# Substitutions in an antibody Fv directed at a ribonuclease P protein

The target is the protein component of ribonuclease P from a Patescibacteria bacterium: MLKKANRINTTRELQKVYRGGKTLHTPALVVKFVAKLKTRIGFVISKKVSKQAVTRNRIKRVLREFMRVSIKKIQPGDYMIVVKPGADKYETFLIREQLEKSLKRSGLWQE

The starting binder is an antibody Fv: VH: EVQLVESGPGLVKPSETLSLTCTVSRFSMSGYYWTWIRQPPGKGLEWIGGILDDGDAYYSSWAKSRVTISVDTSKNQFSLKLSSVTAADTAVYYCARNSDDDDDPDKGFALWGQGTLVTVSS VL: DIQMTQSPSSLSASVGDRVTITCQSIKSFFPDSVGWYQQKPGKAPKLLIYEASKLRSGVPSRFSGSGSGTDFTLTISSLQPEDFATYYCAGLEPRTKALTFGQGTKVEIK

Modelled complex:
Amino acid sequence: MLKKANRINTTRELQKVYRGGKTLHTPALVVKFVAKLKTRIGFVISKKVSKQAVTRNRIKRVLREFMRVSIKKIQPGDYMIVVKPGADKYETFLIREQLEKSLKRSGLWQE
Amino acid sequence: EVQLVESGPGLVKPSETLSLTCTVSRFSMSGYYWTWIRQPPGKGLEWIGGILDDGDAYYSSWAKSRVTISVDTSKNQFSLKLSSVTAADTAVYYCARNSDDDDDPDKGFALWGQGTLVTVSS
Amino acid sequence: DIQMTQSPSSLSASVGDRVTITCQSIKSFFPDSVGWYQQKPGKAPKLLIYEASKLRSGVPSRFSGSGSGTDFTLTISSLQPEDFATYYCAGLEPRTKALTFGQGTKVEIK
Repeated sequence: MLKKANRINTTRELQKVYRGGKTLHTPALVVKFVAKLKTRIGFVISKKVSKQAVTRNRIKRVLREFMRVSIKKIQPGDYMIVVKPGADKYETFLIREQLEKSLKRSGLWQE
Repeated sequence: EVQLVESGPGLVKPSETLSLTCTVSRFSMSGYYWTWIRQPPGKGLEWIGGILDDGDAYYSSWAKSRVTISVDTSKNQFSLKLSSVTAADTAVYYCARNSDDDDDPDKGFALWGQGTLVTVSS
Repeated sequence: DIQMTQSPSSLSASVGDRVTITCQSIKSFFPDSVGWYQQKPGKAPKLLIYEASKLRSGVPSRFSGSGSGTDFTLTISSLQPEDFATYYCAGLEPRTKALTFGQGTKVEIK
């Protein structure tokens, strides 16, 4: 579970990240990033991805856990992770791999 | 107007602890990165460490064994303690603020104290 | 810790000259973590350029910065007498919060 201090909490904050910074695209995800002194993470997953809440929550949980364990390895800043329509076609492991690869290829991953 | 002022003894004996305080006037410490930087006479700038307003501190590799940085937001102060000093620790010591706020006219390391010379001598 | 290497370590130039100072790191930075500083004798460093290329308010437009990744440049388009100073680049490593300065470039006016 992400700590409260590592969550983006308001719609205004999410919109600021959406408008700014770096954008990464994967088949299942859009990742927006704005550099800050502390890391905060928000997730956007609409009913267009799946009408089933259990499916949406499973995807969010897997991505959230990956980001939680990666906090010390990623560049500090605000991350907005948007799950695209069609993402439910992938096994959740593959969606996580897309996120990991995008962070590494973009230089947001620190070894 | 925001001002940072370093204070503390200007003379410290070898093997003792150098102790400095940076006082921040007319400004909240919340949301910024507060740093200590030093400059030996005639030499370049050297980062010592820094602290976030929540107490998370970060240190240069040489500082980890000898330096403690702390913050007291109720007094608008953060401090430096450097133990076991030698003549090599003689320097001008600066405090500085980093802002990552895009709306801050003083974004980055724009705000510095005037510096204080600390001499290590018997 | 990250190392930043400035070049040249010193230079002499005439009023009106174009001056270029370079800074190279062994690790890639985002531009938003690199700044340039001017320091005159007996004074604290003064921020000129933040985020590699953004001019701080009140700094003359003859100062400019560029670069990304590992290579950064400060340019003074037409050197003025008040520009006699030592210049430093610095990078802030985002994860460790480490601030690394170059060794400095002393600019002397002929």

Binder residues carry the prefix H: (heavy chain) or L: (light chain) and are numbered sequentially along each chain; target residues have no prefix. All structures and binding outcomes here are computed, not measured.

The site includes a strand running from Phe33 to Ala35, the following loop from Lys36 to Lys38, and neighboring loops bearing Gln75, Pro76 and Gln110. Initially, the heavy chain meets the Lys36 to Lys38 loop, while the light chain extends from Leu37 to Phe33 and Gln110.

## Trial 1: L:S33M

L:S33M, in CDR-L1, makes predicted binding much stronger than in the starting design. Serine has no stable partner, whereas methionine lies against Ala35 and Lys36, so the longer, nonpolar side chain probably fills unused space. Nearby, L:Leu92 reaches Leu37, L:Phe30 exchanges Lys22 for Ala35, and H:Asp54 loses its salt bridge to Lys38. This variant becomes the current lead.

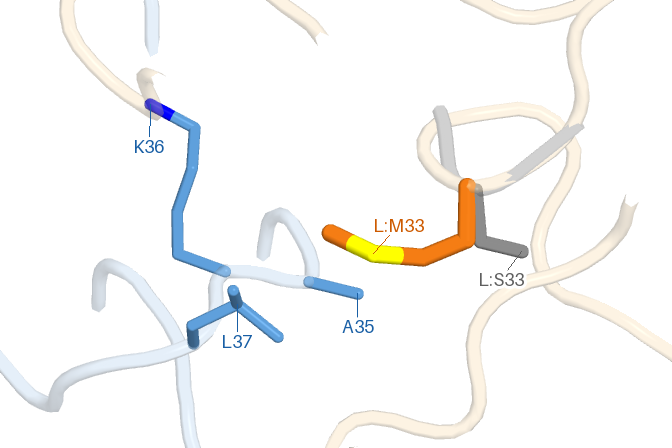
L:S33M beside Ala35, Lys36 and Leu37, with the old binder overlaid on the new pose, the old side chain gray, the new one orange and target residues blue. Only one of the repeated predictions is pictured each time, with dashes for its possible hydrogen bonds; the description keeps to bonds found in a majority of the models.

## Trial 2: L:F30S and L:R95I

Combining L:F30S with L:R95I weakens predicted binding relative to the current lead. In CDR-L1, serine gives up the ring's contacts with Phe33, Ala35 and Gln75. In CDR-L3, isoleucine still touches Pro76 and Gln110 but cannot reproduce arginine's hydrogen bonds to Gln75 and Gln110. Either loss could be responsible, and neither substitution is kept.

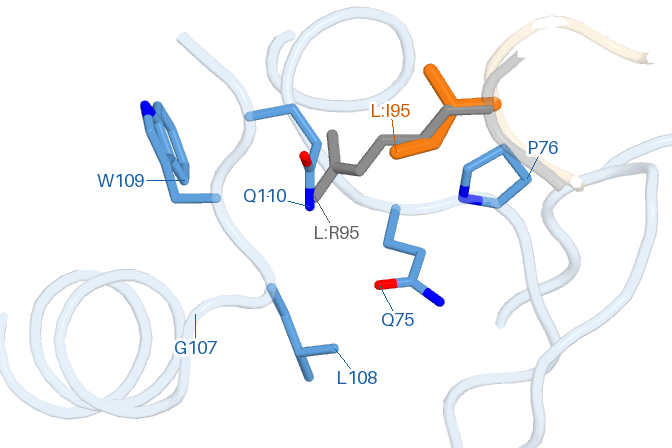
L:R95I with target residues including Gln75, Pro76 and Gln110.

## Trial 3: L:L92K

The calculation strongly disfavors L:L92K, and leucine stays. In the current lead, this CDR-L3 residue makes a hydrophobic contact with Leu37. A charge may be costly beside that nonpolar side chain, but the variant cannot be placed reliably on the target, so its contacts are unknown.

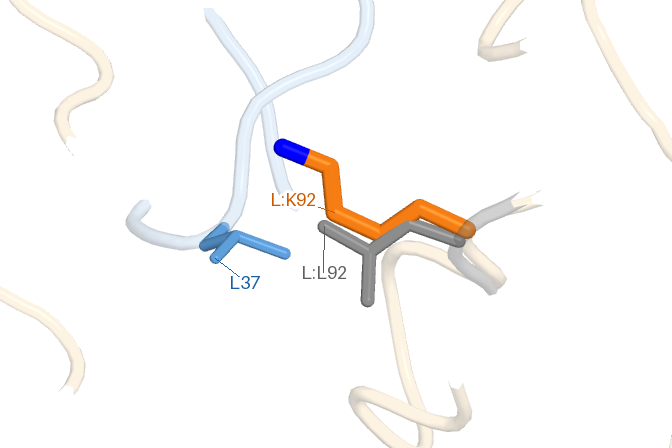
L:L92K near Leu37, with the variant superposed on the earlier design's pose.

## Trial 4: H:Y33R

With H:Y33R, in CDR-H1, predicted binding is much weaker, and the substitution is dropped. Tyrosine rests against Leu37, which a flexible, charged arginine probably covers less well. Again the modelled arrangement is too uncertain to reveal what the new residue does.

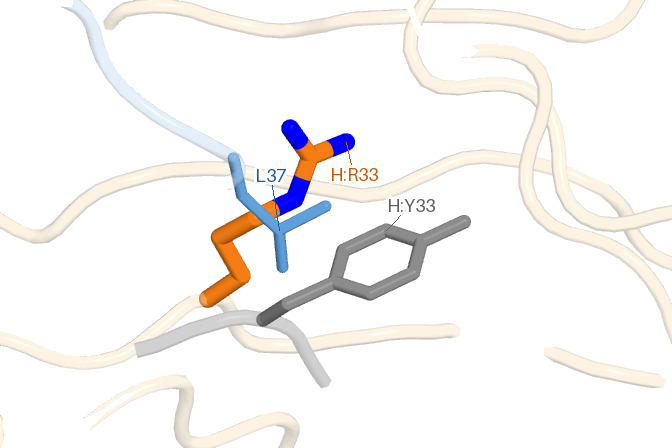
H:Y33R shown with Leu37.

## Trial 5: H:D53S and H:K107D

The pair H:D53S and H:K107D is disfavored by the calculation, leaving the current lead unchanged. Serine removes the salt bridge between H:Asp53, in CDR-H2, and Lys38. In CDR-H3, replacing H:Lys107 removes a positive charge near Lys36, but the aspartate finds no lasting partner. The lost bridge may outweigh both this relief and a new hydrogen bond from L:Asp32 to the Ala35 backbone, although the substitutions are not tested separately.

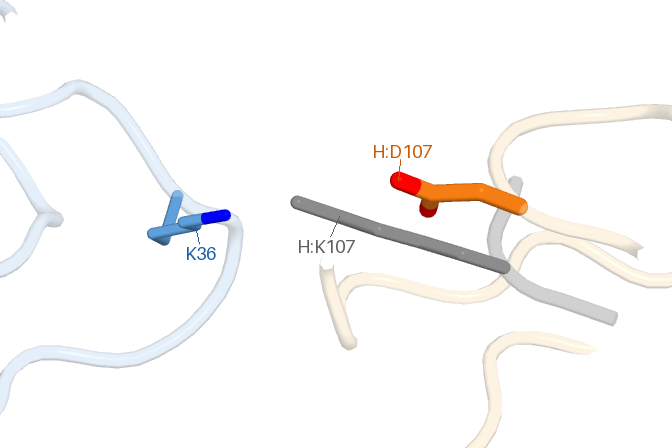
H:K107D shown with Lys36.

## Trial 6: L:F30D

L:F30D leaves predicted binding essentially unchanged. Phenylalanine contacts Phe33, Ala35 and Gln75, whereas aspartate only grazes Ala35. Elsewhere, H:Asp102 no longer sits near the similarly charged Asp78, but the contacts do not clearly explain why losing the ring is tolerated. The current lead keeps phenylalanine.

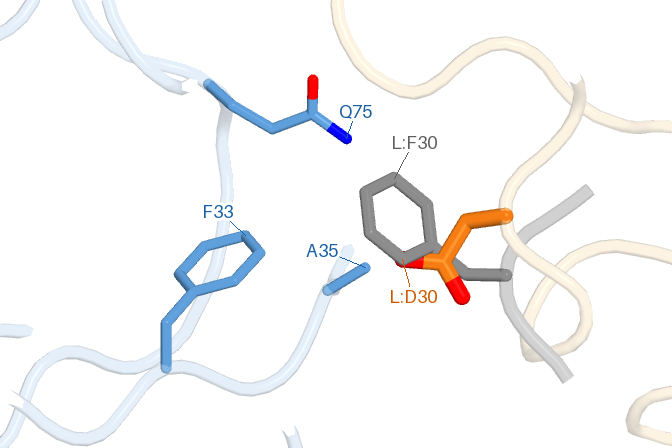
L:F30D with Phe33, Ala35 and Gln75.

## Trial 7: H:N98F

Predicted binding is stronger with H:N98F, in CDR-H3. Asparagine scarcely reaches Leu37, while phenylalanine packs against it, plausibly extending the nonpolar enclosure formed by H:Tyr33 and L:Leu92. Meanwhile, L:Asp32 gains a hydrogen bond to the Ala35 backbone, H:Asp100 stops packing against Leu37, and H:Lys107 is no longer close to Lys36. The substitution joins L:S33M in the current lead.

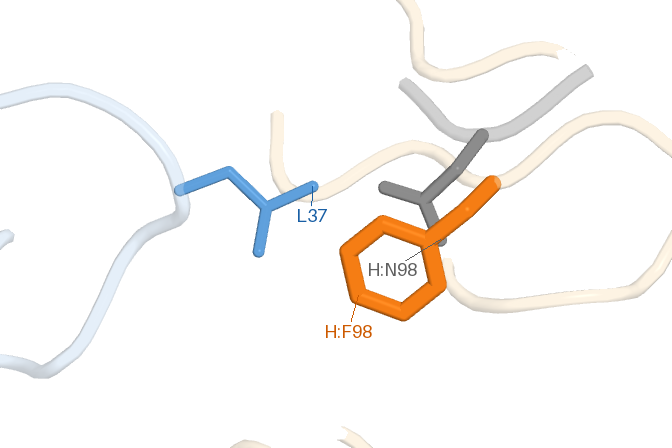
H:N98F beside Leu37.

## Trial 8: H:D100F

H:D100F, also in CDR-H3, is heavily disfavored by the calculation and is not adopted. Aspartate lies against Lys36, makes a backbone hydrogen bond with it, and also hydrogen-bonds to the Leu37 backbone. Phenylalanine preserves the Lys36 interactions but trades the bond to Leu37 for nonpolar contact. Extra packing apparently cannot replace that polar link.

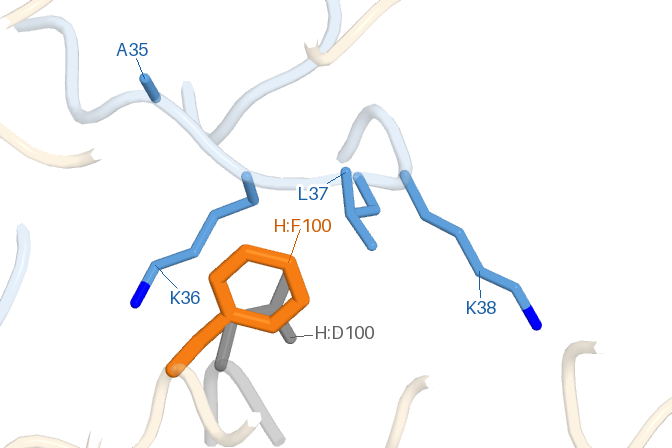
H:D100F with Ala35, Lys36, Leu37 and Lys38.

## Trial 9: L:K97L

L:K97L, in CDR-L3, greatly weakens predicted binding, so lysine is retained. Both side chains touch Leu37, but only lysine can donate a hydrogen bond to its backbone. Losing this bond is the likely cost, perhaps compounded by the return of H:Lys107 to the vicinity of Lys36.

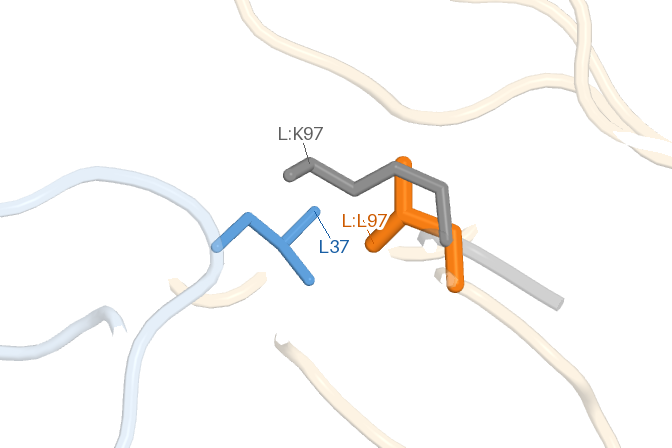
L:K97L beside Leu37.

## Trial 10: H:D100N and H:D103N

Together, H:D100N and H:D103N give weaker predicted binding, and both are discarded. H:Asn100 keeps the Lys36 contacts but bonds to the backbone of Ala35 instead of Leu37. Further along CDR-H3, the salt bridges from H:Asp103 to the helical residues Arg12 and Lys16 become hydrogen bonds from a neutral amide. Carboxylates seem better suited to this basic surface, though each position's share is unresolved.

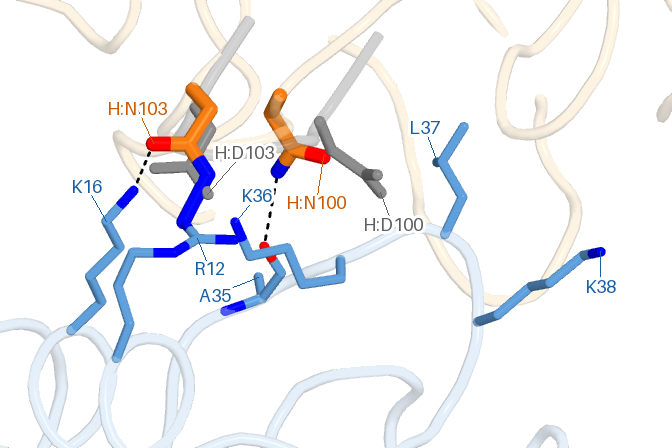
H:D100N and H:D103N with Arg12, Lys16 and the segment from Ala35 to Lys38.

## Trial 11: H:D100I

Predicted binding is far weaker with H:D100I, and the current lead stands. Isoleucine touches Ala35, Lys36 and Leu37 but lacks aspartate's hydrogen bonds to Lys36 and Leu37. The Fv shifts on the target: H:Asp54 and H:Asp56 pair with Lys38, while H:Asp102 loses its salt bridge to Lys36 and its contact with Lys16. Every replacement tried for H:Asp100 forfeits the bond to the Leu37 backbone, suggesting a common cause.

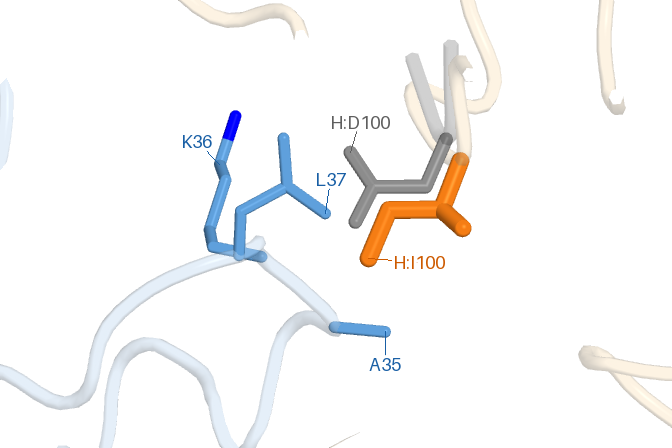
H:D100I with Ala35, Lys36 and Leu37, the old binder superposed on the new pose.

## Trial 12: H:D102W and L:D32W

The calculation favors the combination of H:D102W and L:D32W. In CDR-H3, H:Asp102 touches Lys16 and forms a salt bridge with Lys36, but lies near the negative Asp78. Tryptophan instead hydrogen-bonds to Asp78, makes a backbone hydrogen bond with Lys16, and spreads across Glu13, Lys16, Val17, Val34 and Lys36. In CDR-L1, L:Trp32 gives up aspartate's bond to the Ala35 backbone while extending its packing from Ala35 to Phe33 and Val34.

Greater burial and relief of repulsion probably outweigh the lost polar contacts and the new proximity of H:Asp101 to Glu13. Neither tryptophan can be credited alone, and both enter the current lead.

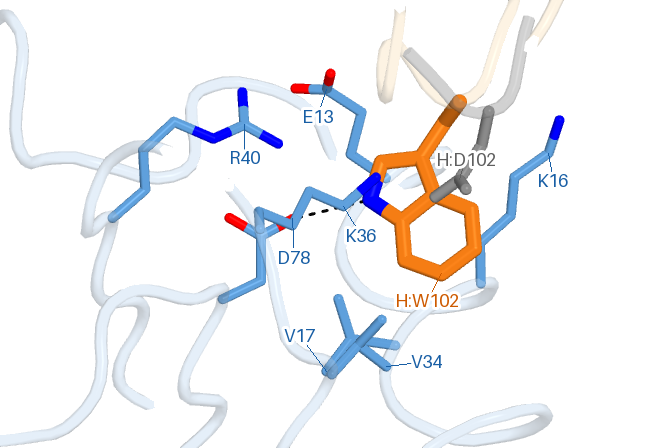
H:D102W among Glu13, Lys16, Val17, Val34, Lys36, Arg40 and Asp78.

## Trial 13: L:F30I

L:F30I weakens predicted binding and is set aside. Isoleucine maintains none of the ring's contacts with Phe33, Ala35 and Gln75. In addition, L:Trp32 loses Phe33 and L:Met33 loses Ala35. Because aspartate is tolerated here in an earlier lead, the penalty may reflect disturbance of these CDR-L1 neighbors more than a strict need for phenylalanine.

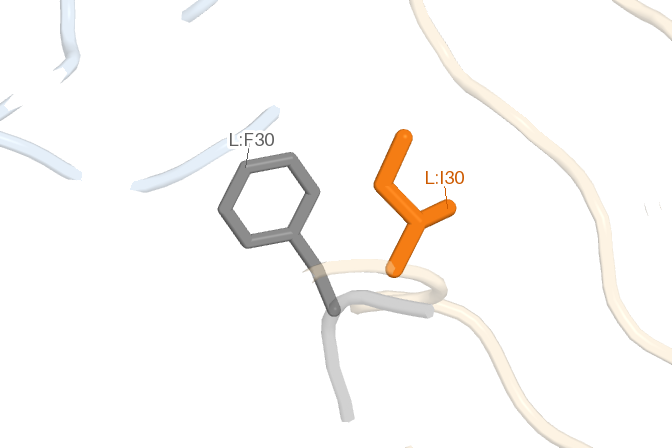
L:F30I with the old binder overlaid on the new pose and no target residue near enough to draw.

## Trial 14: H:Y33Q

H:Y33Q is strongly disfavored by the calculation, and tyrosine remains. Glutamine still contacts Leu37, so the contacts alone do not explain the result. Taken with H:Y33R, it suggests that a broad, rigid ring suits this position better than a flexible polar chain.

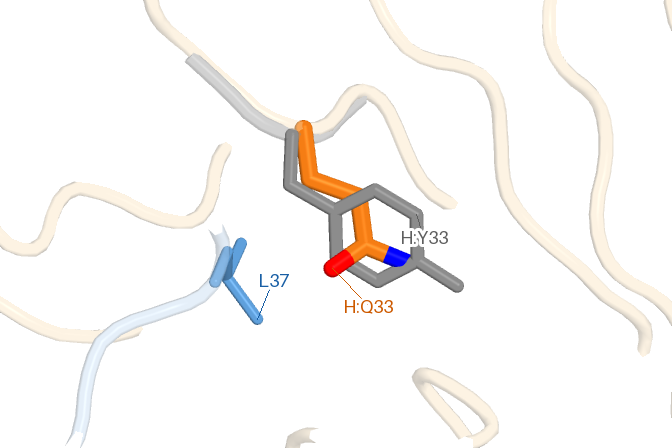
H:Y33Q beside Leu37.

## The final design and the target's preferences

The best design emerges from trial 12 and carries L:S33M, H:N98F, H:D102W and L:D32W. Its predicted binding is much stronger than that of the starting Fv, and its interface is modelled with confidence.

Its sequence is: VH: EVQLVESGPGLVKPSETLSLTCTVSRFSMSGYYWTWIRQPPGKGLEWIGGILDDGDAYYSSWAKSRVTISVDTSKNQFSLKLSSVTAADTAVYYCARFSDDWDDPDKGFALWGQGTLVTVSS VL: DIQMTQSPSSLSASVGDRVTITCQSIKSFFPWMVGWYQQKPGKAPKLLIYEASKLRSGVPSRFSGSGSGTDFTLTISSLQPEDFATYYCAGLEPRTKALTFGQGTKVEIK

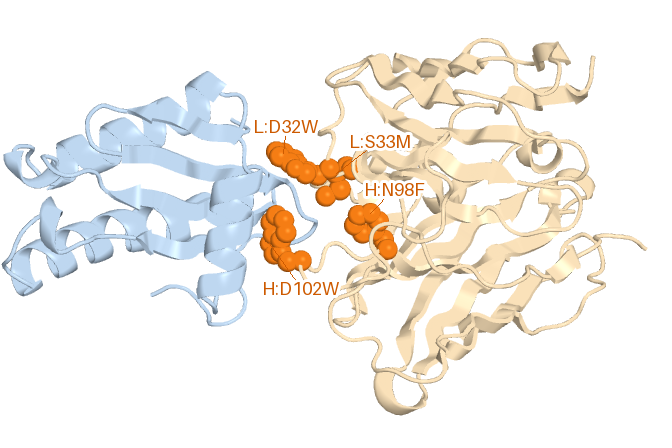
The whole final complex, with the target pale blue, the binder pale orange and side chains that differ from the start as orange spheres.

The predictions favor a binder that surrounds Leu37 with nonpolar surface while hydrogen-bonding to its backbone. The rings of H:Tyr33 and H:Phe98 and the aliphatic L:Leu92 and L:Met33 supply the surface, while H:Asp100 and L:Lys97 supply the bonds.

Around this center, the calculation favors large aromatics, tested only as a pair: H:Trp102 between helix and strand, and L:Trp32 along Phe33 to Ala35. Evidence from paired substitutions also supports keeping the acidic H:Asp53 opposite Lys38, the acidic H:Asp103 opposite Arg12 and Lys16, and the hydrogen-bond donor L:Arg95 beside Gln110. L:Phe30 is preferred to isoleucine in the final design, although its ring appears dispensable earlier.

The predictions argue most strongly against placing charged or polar side chains at H:Tyr33, placing lysine at L:Leu92, and exchanging the hydrogen bonds of H:Asp100 or L:Lys97 for hydrophobic bulk.